Recognition of a halobacterial receiver domain by a minibinder

A protein surface that mixes hydrocarbon, exposed backbone and charge asks a partner to solve several chemical problems with one fold. Nonpolar groups must be covered, while polar groups that lose their water need new partners. The target here, a CheY or CheY-like receiver domain from Halobacteria, presented such a surface, and the binder was a 78-residue miniprotein. All structures and binding effects were computational predictions, with no experimental measurement behind them.

Target sequence: MDGVVDVLVVDDNPGDRRFIEESLENSLLEETVRSVPSEGEALDVVSHRSGSEEAPGPDVILLDWNVSNEGGDELVDTAKSGNSPVLVVVMTGANPELSDMESAVPQADMYVQKPTETEGYVEMLRSVISDR

Starting binder sequence: GSEKKIKKLLKGLELVKEYIDENGNLIEVYRNIKDDDKPSSSQVIVVRDPDKDEPRVRYMPPSKKRDKALKKLKKLLQ

Backbone model:
Amino acid sequence: MDGVVDVLVVDDNPGDRRFIEESLENSLLEETVRSVPSEGEALDVVSHRSGSEEAPGPDVILLDWNVSNEGGDELVDTAKSGNSPVLVVVMTGANPELSDMESAVPQADMYVQKPTETEGYVEMLRSVISDR
Amino acid sequence: GSEKKIKKLLKGLELVKEYIDENGNLIEVYRNIKDDDKPSSSQVIVVRDPDKDEPRVRYMPPSKKRDKALKKLKKLLQ
């Protein structure tokens, strides 16, 4: 009865993509996780449904800052323009000024520093989603 | 340092929740209490790892679109 959370990871570092995918796949969350190395490939996913017109876009986009800082706002604008809500999280491994990230990608929902622990991505998502 | 940057983000926000997560990190949640009833209010979460000097920050600026996405995710995960 609960749905499946579709997560798209956008990060040009293959080690980071693998780490994030493994972190989420080992969680108790019902999700599908896929990753792409570039904004262009991410745009293909959000614009064209990756080869299926009936597939909804992702529910969560985890977007690496290095990928996003050279025109990343087009991806976020495209993802946010659809009929289905999407959570966009911009992530950094470094310490840029948060105002620089927000200025470059102003439609993102969150700006975070990447967790370094295996369970960190799951805990990050739980803390944001679980309300209160 | 990063504590100065964090103080800047926290201006106008109040600590509303504090707990230890599964990894042993101290999680501090700051919100604008005047906007507590508004789903789009800003929020800053500071993650303090006892083994590291530098905390990590999660910043959520005001956004109505974020609230819709979070409601959907909450339903999917519940």
């Amino acid at each position: 009865m609960d749905g499946v959370v579709d997560v798209l990871v956008v990060d040009d570092n293959p080690g980071d993509r693998r780490f994030i995918e493994e972190s989420l796949e080992n969680s108790l969350l019902e999700e599908t996780v896929r990753s792409v190395p570039s904004e262009g490939e991410a745009l293909d996913v959000v614009s064209h449904r990756s080869g299926s017109e009936e597939a909804p876009g992702p529910d969560v986009i985890l977007l690496d800052w290095n990928v996003s800082n050279e025109g990343g706002d087009e991806l976020v604008d495209t993802a946010k323009s659809g009929n289905s809500p999407v959570l966009v999280v911009v992530m950094t491994g470094a310490n840029p000024e948060l105002s620089d990230m927000e200025s470059a990608v102003p439609q993102a929902d969150m700006y975070v520093q990447k967790p370094t622990e295996t369970e960190g991505y799951v805990e990050m998502l739980r803390s944001v989603i679980s309300d209160r | 340092g990063s504590e100065k940057k964090i103080k800047k983000l926290l201006k106008g926000l109040e600590l509303v929740k504090e707990y230890i997560d599964e990894n042993g990190n101290l999680i501090e949640v700051y919100r604008n209490i005047k906007d507590d009833d508004k789903p789009s209010s800003s929020q800053v979460i500071v993650v303090r790892d006892p083994d590291k000097d530098e905390p990590r920050v999660r910043y959520m600026p005001p956004s109505k679109k974020r609230d819709k996405a979070l409601k959907k995710l909450k339903k999917l995960l519940q």

In the starting complex, the binder's fourth strand paired through Val57 and Tyr59 with the backbone of target Gln113 and Tyr111. Its second helix laid Ala69, Leu70, Leu73 and Leu77 across a nonpolar patch that included target Val5, Leu87 and Ile129. Each variant carried substitutions in the binder and was compared with the baseline, the best design up to that point.

The K17M and R66E variant was predicted to bind far less tightly than the starting design. Binder Lys17 had only grazed target Arg132, whereas Arg66 had rested on target Asp109 and hydrogen-bonded to its backbone. A glutamate there would face another carboxylate, a plausible source of repulsion, but the variant could not be docked reliably enough to confirm this.

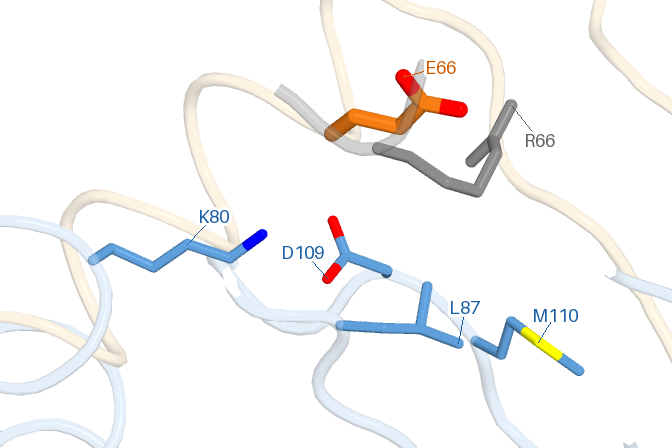
R66E laid onto the earlier pose near target Leu87 and Asp109, with the old side chain gray, the new one orange and target residues blue. Only one of the repeated predictions is pictured each time, with dashes for its possible hydrogen bonds; the text follows the consensus of the predictions, so the two can differ.

P61R with A69I came out far behind the baseline in the calculation. Binder Pro61 had lain against target Glu102 and Tyr111, and Ala69 against target Pro85, Val86 and Leu87. Both replacements were larger and may have crowded these close approaches, although no dependable complex emerged.

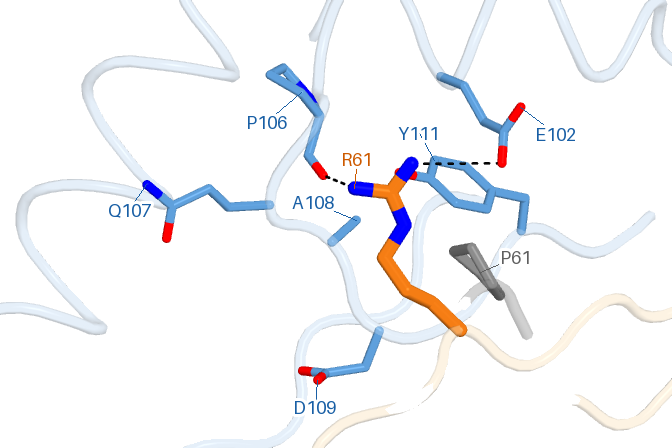
P61R beside target Glu102, Asp109 and Tyr111.

When S63P and R66H were made, predicted recognition deteriorated sharply. Binder His66 still touched and hydrogen-bonded to target Asp109, but position 63 exchanged a glancing contact with that aspartate for one with target Arg132. Binder Lys5 also lost its salt bridge to target Glu97, and Lys72 its hydrogen bond to target Ser84. Such scattered changes suggested that the binder had shifted.

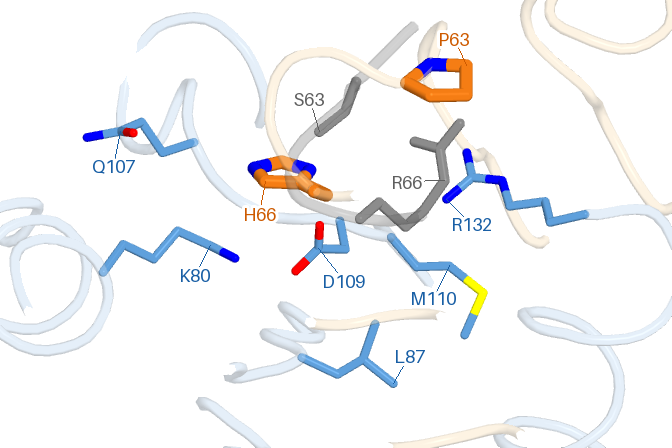
R66H and S63P with target Asp109, Met110 and Arg132.

The model suggested that R31D with M60V hindered recognition. Binder Met60 had reached both Met110 and Val128 of the target, while the shorter valine reached only Met110, probably leaving nonpolar surface less well covered. Asp31 gave up the arginine's faint contacts with the target's C-terminus, and binder Arg56 lost its salt bridge to target Glu117 as Lys52 gained one.

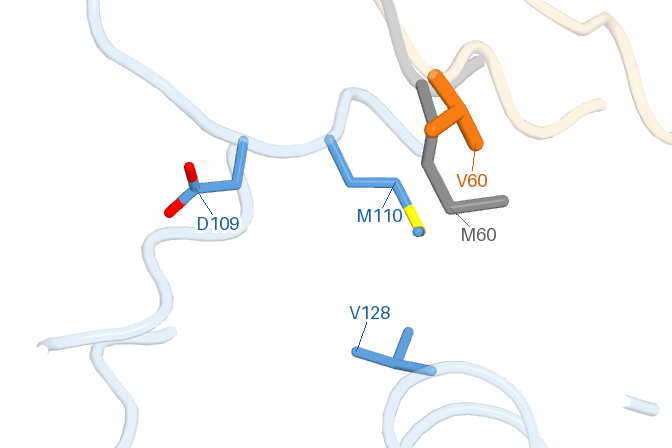
M60V near target Met110 and Val128.

The computed effect of P55E with P61A was a large reduction in binding. Binder Pro55 had scarcely met target Gln113, and Pro61 had contacted target Glu102 and Tyr111. No trustworthy pose remained. Because proline restricts the backbone, removing it from both ends of the pairing strand may have loosened that segment.

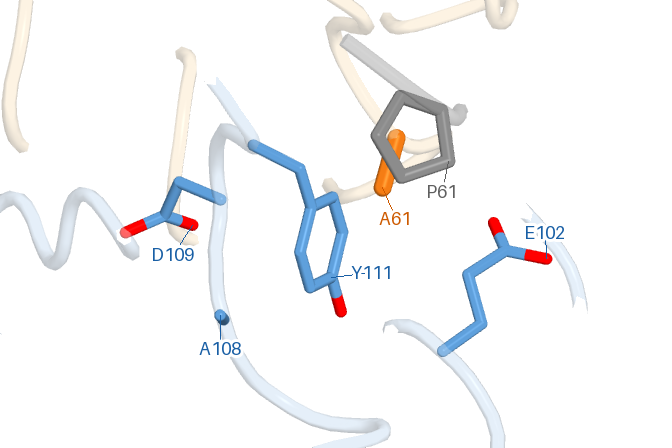
P61A near target Glu102 and Tyr111.

The R58Y and K74R variant was expected to bind more tightly, and it became the baseline. Binder Arg58 had lain on target Val112 and Met124 and hydrogen-bonded to Ser127. Tyrosine kept the nonpolar contacts, added target Met110 and hydrogen-bonded to Glu123 instead; a ring with a polar tip seemed suited to this hydrophobic patch with an acidic edge. Binder Arg74 stayed on target Ile129, trading the lysine's salt bridge with Asp131 for a hydrogen bond to the Ile129 backbone. Binder Arg56 meanwhile switched from target Glu117 to Glu123. Neither substitution could be credited alone.

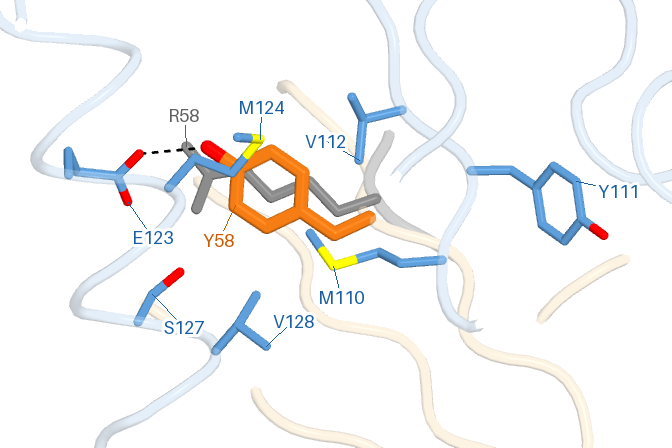
R58Y among target Met110, Val112, Glu123 and Met124.

Y19R with I45H fell far behind this new baseline in the prediction. Binder Tyr19 had brushed target Ser127, and Ile45 had rested on target Val128. The variant gave no credible complex. Placing polar side chains at these strand positions may have disturbed either the nonpolar contact or the binder's own sheet.

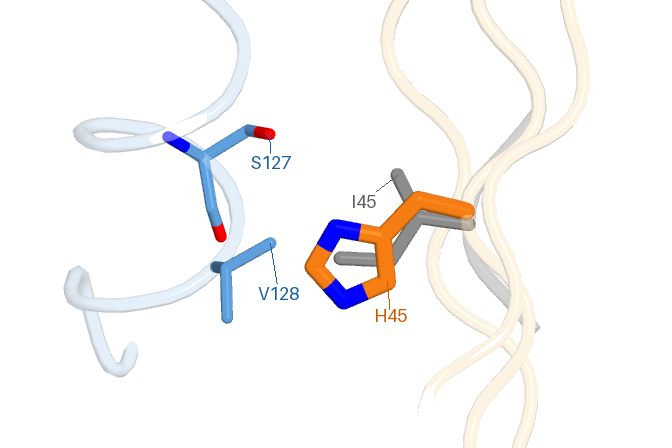
I45H laid onto the earlier pose beside target Ser127 and Val128.

With Y58P and Y59R, modelled recognition deteriorated severely. Binder Tyr58 had covered the target's Met110 patch, while Tyr59 had lain on target Leu98, Glu102 and Tyr111 and paired with the Tyr111 backbone. The new contacts could not be established, but both rings were gone, and proline, which lacks an amide hydrogen, generally fits poorly within a sheet.

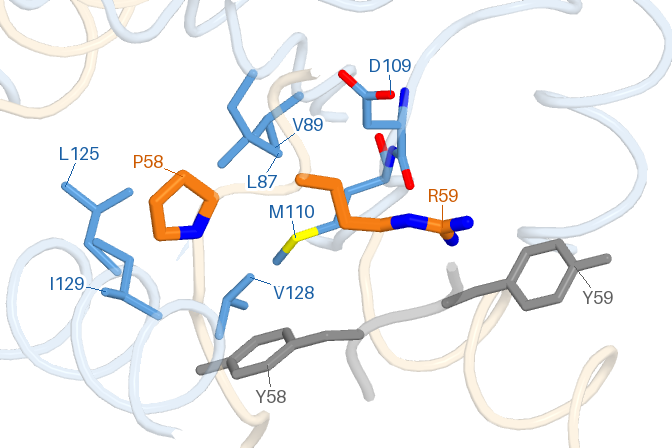
Y58P and Y59R laid onto the earlier pose, with target Leu87, Met110 and Val128.

Calculation suggested that L73F with R74E hindered recognition. Binder Phe73 retained the leucine's contacts with target Val5, Val60 and Leu87, but touched Leu125 in place of Ile129. Glu74 still lay on target Ile129 without the backbone hydrogen bond, as expected of a carboxylate, which cannot donate to a carbonyl. The salt bridge from binder Glu22 to target Arg126 also disappeared.

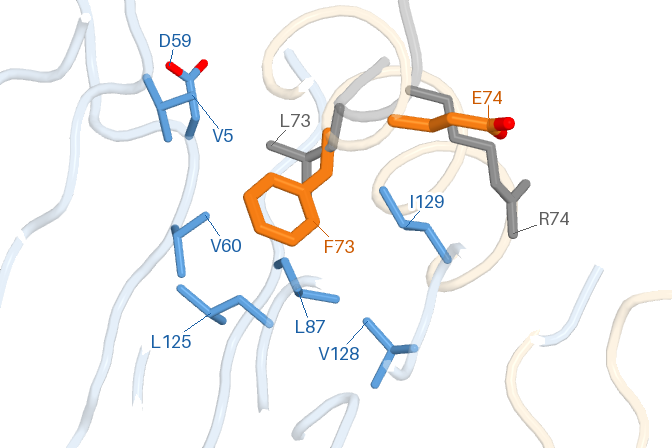
L73F and R74E with target Val5, Leu87, Leu125 and Ile129.

The predicted effect of P39D with R56N was to improve binding, and both were carried forward. Binder position 39 made no lasting target contact before or after. Asn56 made none either, so the arginine's salt bridge to target Glu123 was lost, while binder Lys5 regained its bridge to target Glu97. These contacts did not readily explain the gain, but they showed that a design could give up an ion pair and still advance.

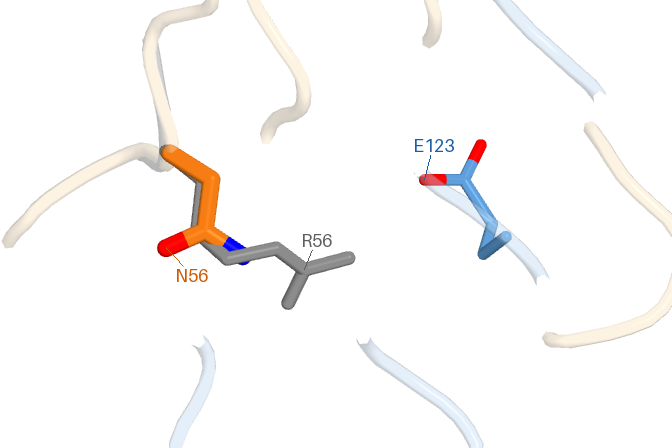
R56N near target Glu123.

The I45T and K68E variant was computed to bind much less tightly than that baseline. Binder Ile45 had rested on target Ser127 and Val128, and the smaller, more polar threonine held neither. Glu68 touched target Pro85 as the lysine had. Together with the earlier histidine, this pointed to a need for hydrocarbon at position 45, though the added negative charge may also have counted against an acidic target.

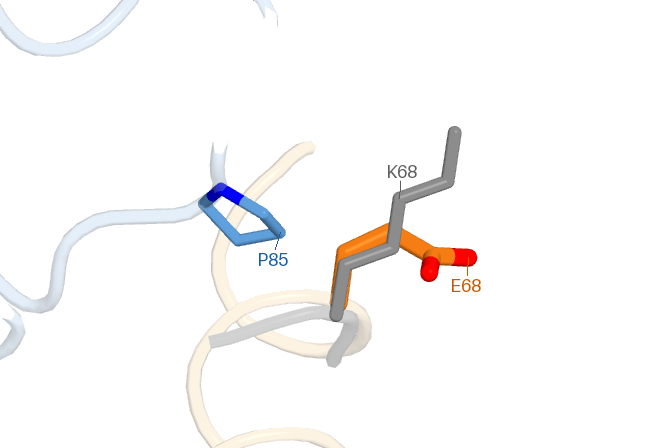
K68E beside target Pro85.

P61A with L70F came out far behind the baseline in the model. Binder Ala61 kept target Tyr111 and formed a backbone hydrogen bond with Asp109, but lost Glu102. Phe70 added target Met110 to the leucine's contacts with Leu87 and Val128. Elsewhere, binder Val57 left target Leu98 and Ser63 lost its hydrogen bond to target Asp109, so the new contacts apparently came at the expense of the overall fit.

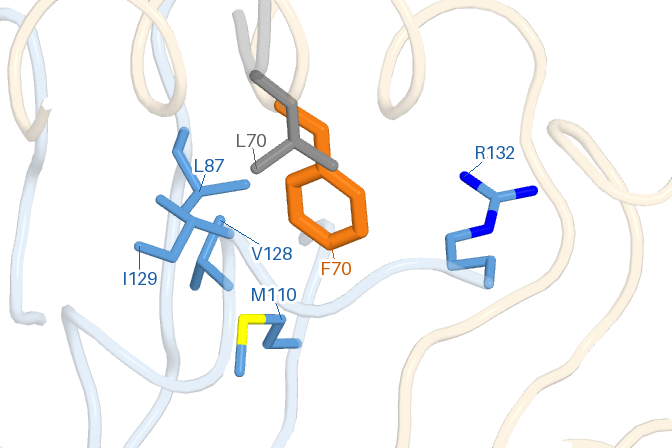
L70F among target Leu87, Met110 and Val128.

Once K38N and V57F were introduced, predicted recognition deteriorated greatly. Binder Asn38 lost the lysine's marginal contact with target Asp131. Phe57 sat on target Leu98 as the valine had, but binder Ile45 parted from target Val128 and Pro61 from target Glu102. The bulkier ring may have pushed the surfaces out of alignment.

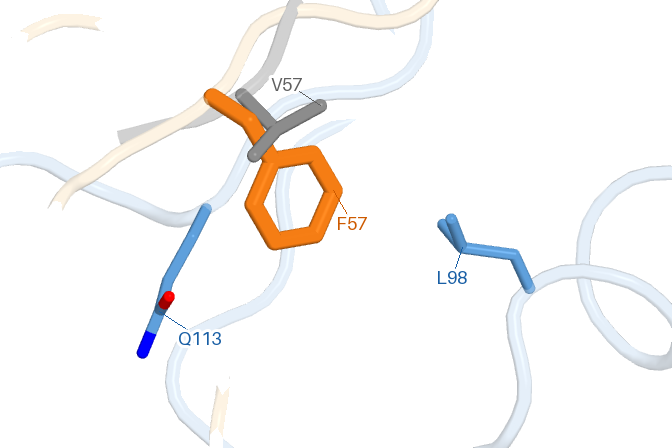
V57F near target Leu98 and Gln113.

The model indicated that K38G with L76V left recognition about the same, and the baseline was kept. Binder Val76 preserved the leucine's contacts with target Gly3 and Val5 and added Val4. Gly38 made no persistent contact. That Lys38 could be spared here made Phe57 the likelier cause of the preceding loss.

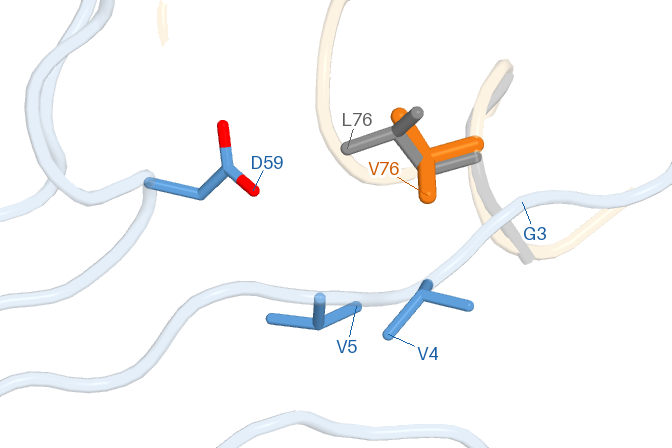
L76V beside target Gly3, Val4 and Val5.

What K72R with R74P did to computed binding was to reduce it greatly. Binder Arg72 maintained the salt bridge to target Asp59 and the contact with Pro85, but not the hydrogen bond to Ser84. Position 74 abandoned target Ile129 and lay instead on Gly3 and Val5. Proline interrupts helical hydrogen bonding, and this relocation suggested a rearranged second helix.

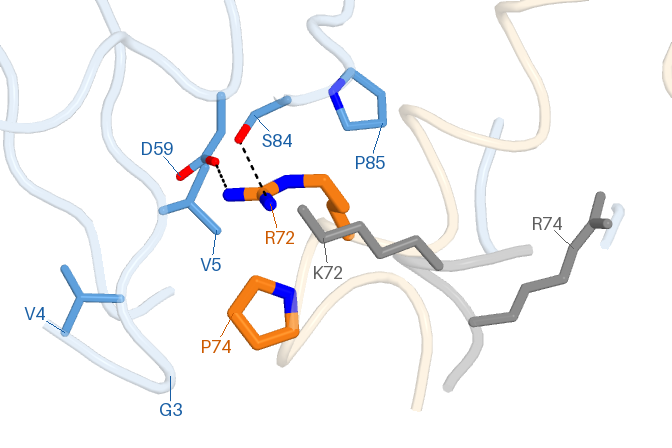
R74P and K72R, with the old binder laid onto the new pose, near target Val5, Asp59 and Pro85.

The Y59V and K65Q variant was predicted to bind less tightly. Binder Val59 retained the backbone pairing with target Tyr111 and the contact with Leu98, but lost the ring's packing on Glu102 and Tyr111 and its hydrogen bond to Glu102. Gln65 remained on target Lys80 without the lysine's hydrogen bond to the Gly82 backbone. Strand pairing evidently could not make up for these side-chain losses.

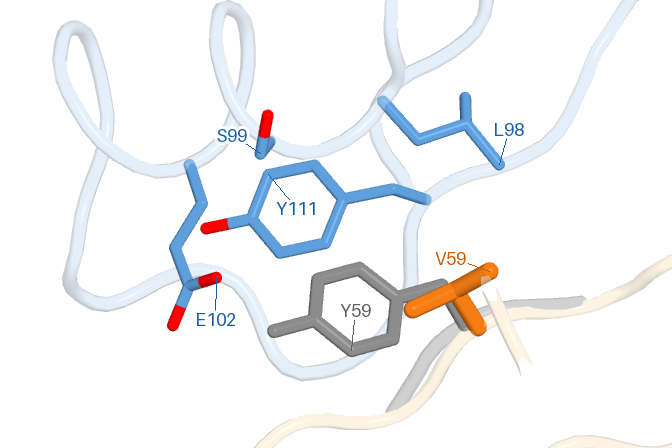
Y59V near target Leu98, Glu102 and Tyr111.

P61K with K65Y finished far behind the baseline in the calculation. Binder Lys61 hydrogen-bonded to the backbone of target Pro106 but left Glu102 and Tyr111. Tyr65 kept target Lys80, added Pro85 and moved its backbone hydrogen bond from Gly82 to Val86, while binder Ile45 lost target Val128. Every variant lacking Pro61 had thus fared much worse, which implicated the proline even though it was never replaced alone.

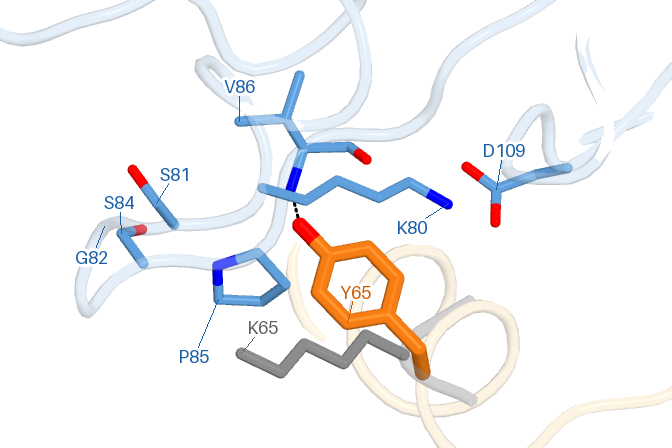
K65Y among target Lys80, Gly82, Pro85 and Val86.

When I27V and D49R were made, predicted recognition improved, and both were retained. Binder position 27 stayed clear of the target. Asp49 had no stable partner in the baseline, whereas Arg49 lay against target Glu117 and formed salt bridges with Glu117, Glu119 and Glu123. Binder Asn25 and Asn56 gained hydrogen bonds to target Glu123 and Glu117, respectively. Reversing the charge opposite this acidic cluster was the likely source of the gain, although the two substitutions were not separated.

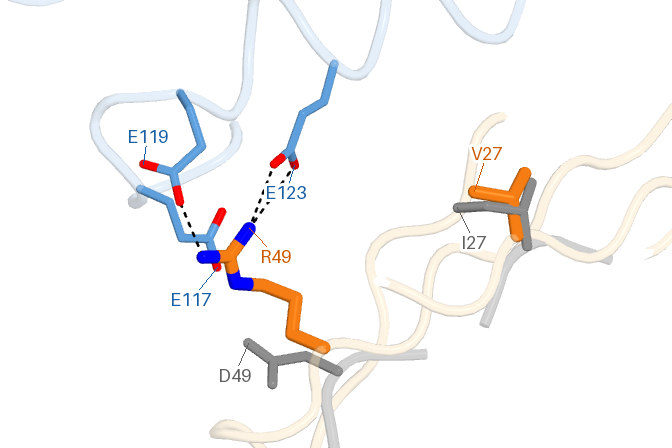
D49R and I27V, with target Glu117, Glu119 and Glu123.

This variant was the best design overall. It carried I27V, P39D, D49R, R56N, R58Y and K74R, had a confidently modelled interface, and was predicted to bind far better than the starting design.

Final binder sequence: GSEKKIKKLLKGLELVKEYIDENGNLVEVYRNIKDDDKDSSSQVIVVRRPDKDEPNVYYMPPSKKRDKALKKLRKLLQ

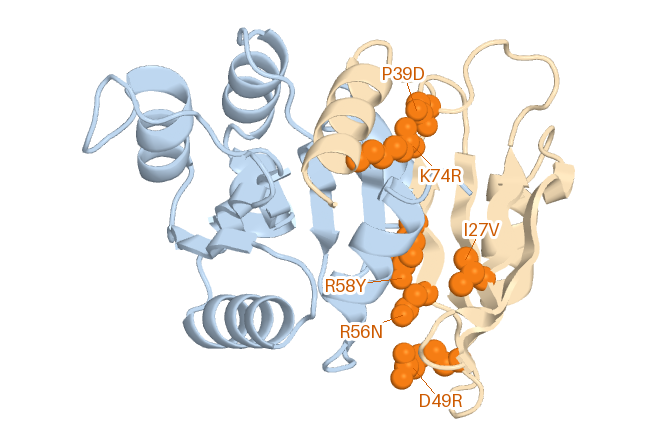
The final complex, with the target pale blue, the binder pale orange and side chains that differ from the start as orange spheres.

Allowing for the paired substitutions, the predictions favored a binder strand joined to the target backbone at Tyr111 and furnished with well-fitted side chains. These were a compact valine at 57 against target Leu98, tyrosine at 58 over Met110, Val112 and Met124, tyrosine at 59 toward Glu102 and Tyr111, methionine at 60 reaching Val128, and proline at 61. Binder Ile45 supplied further nonpolar cover for target Val128. In the second helix, they favored a small Ala69 and leucines at 70 and 73 on the patch around target Leu87, while position 76 tolerated valine.

Around this core, the predictions favored basic side chains at particular binder positions: Arg49 facing the target's glutamate cluster, Arg66 by Asp109, Lys72 by Asp59 and Arg74 at the Ile129 backbone. Arginine was dispensable at 56 and 58. They disfavored variants with acids at 66 or 74, polar residues at 45, phenylalanine at 57, 70 or 73, or new prolines in the pairing strand or second helix.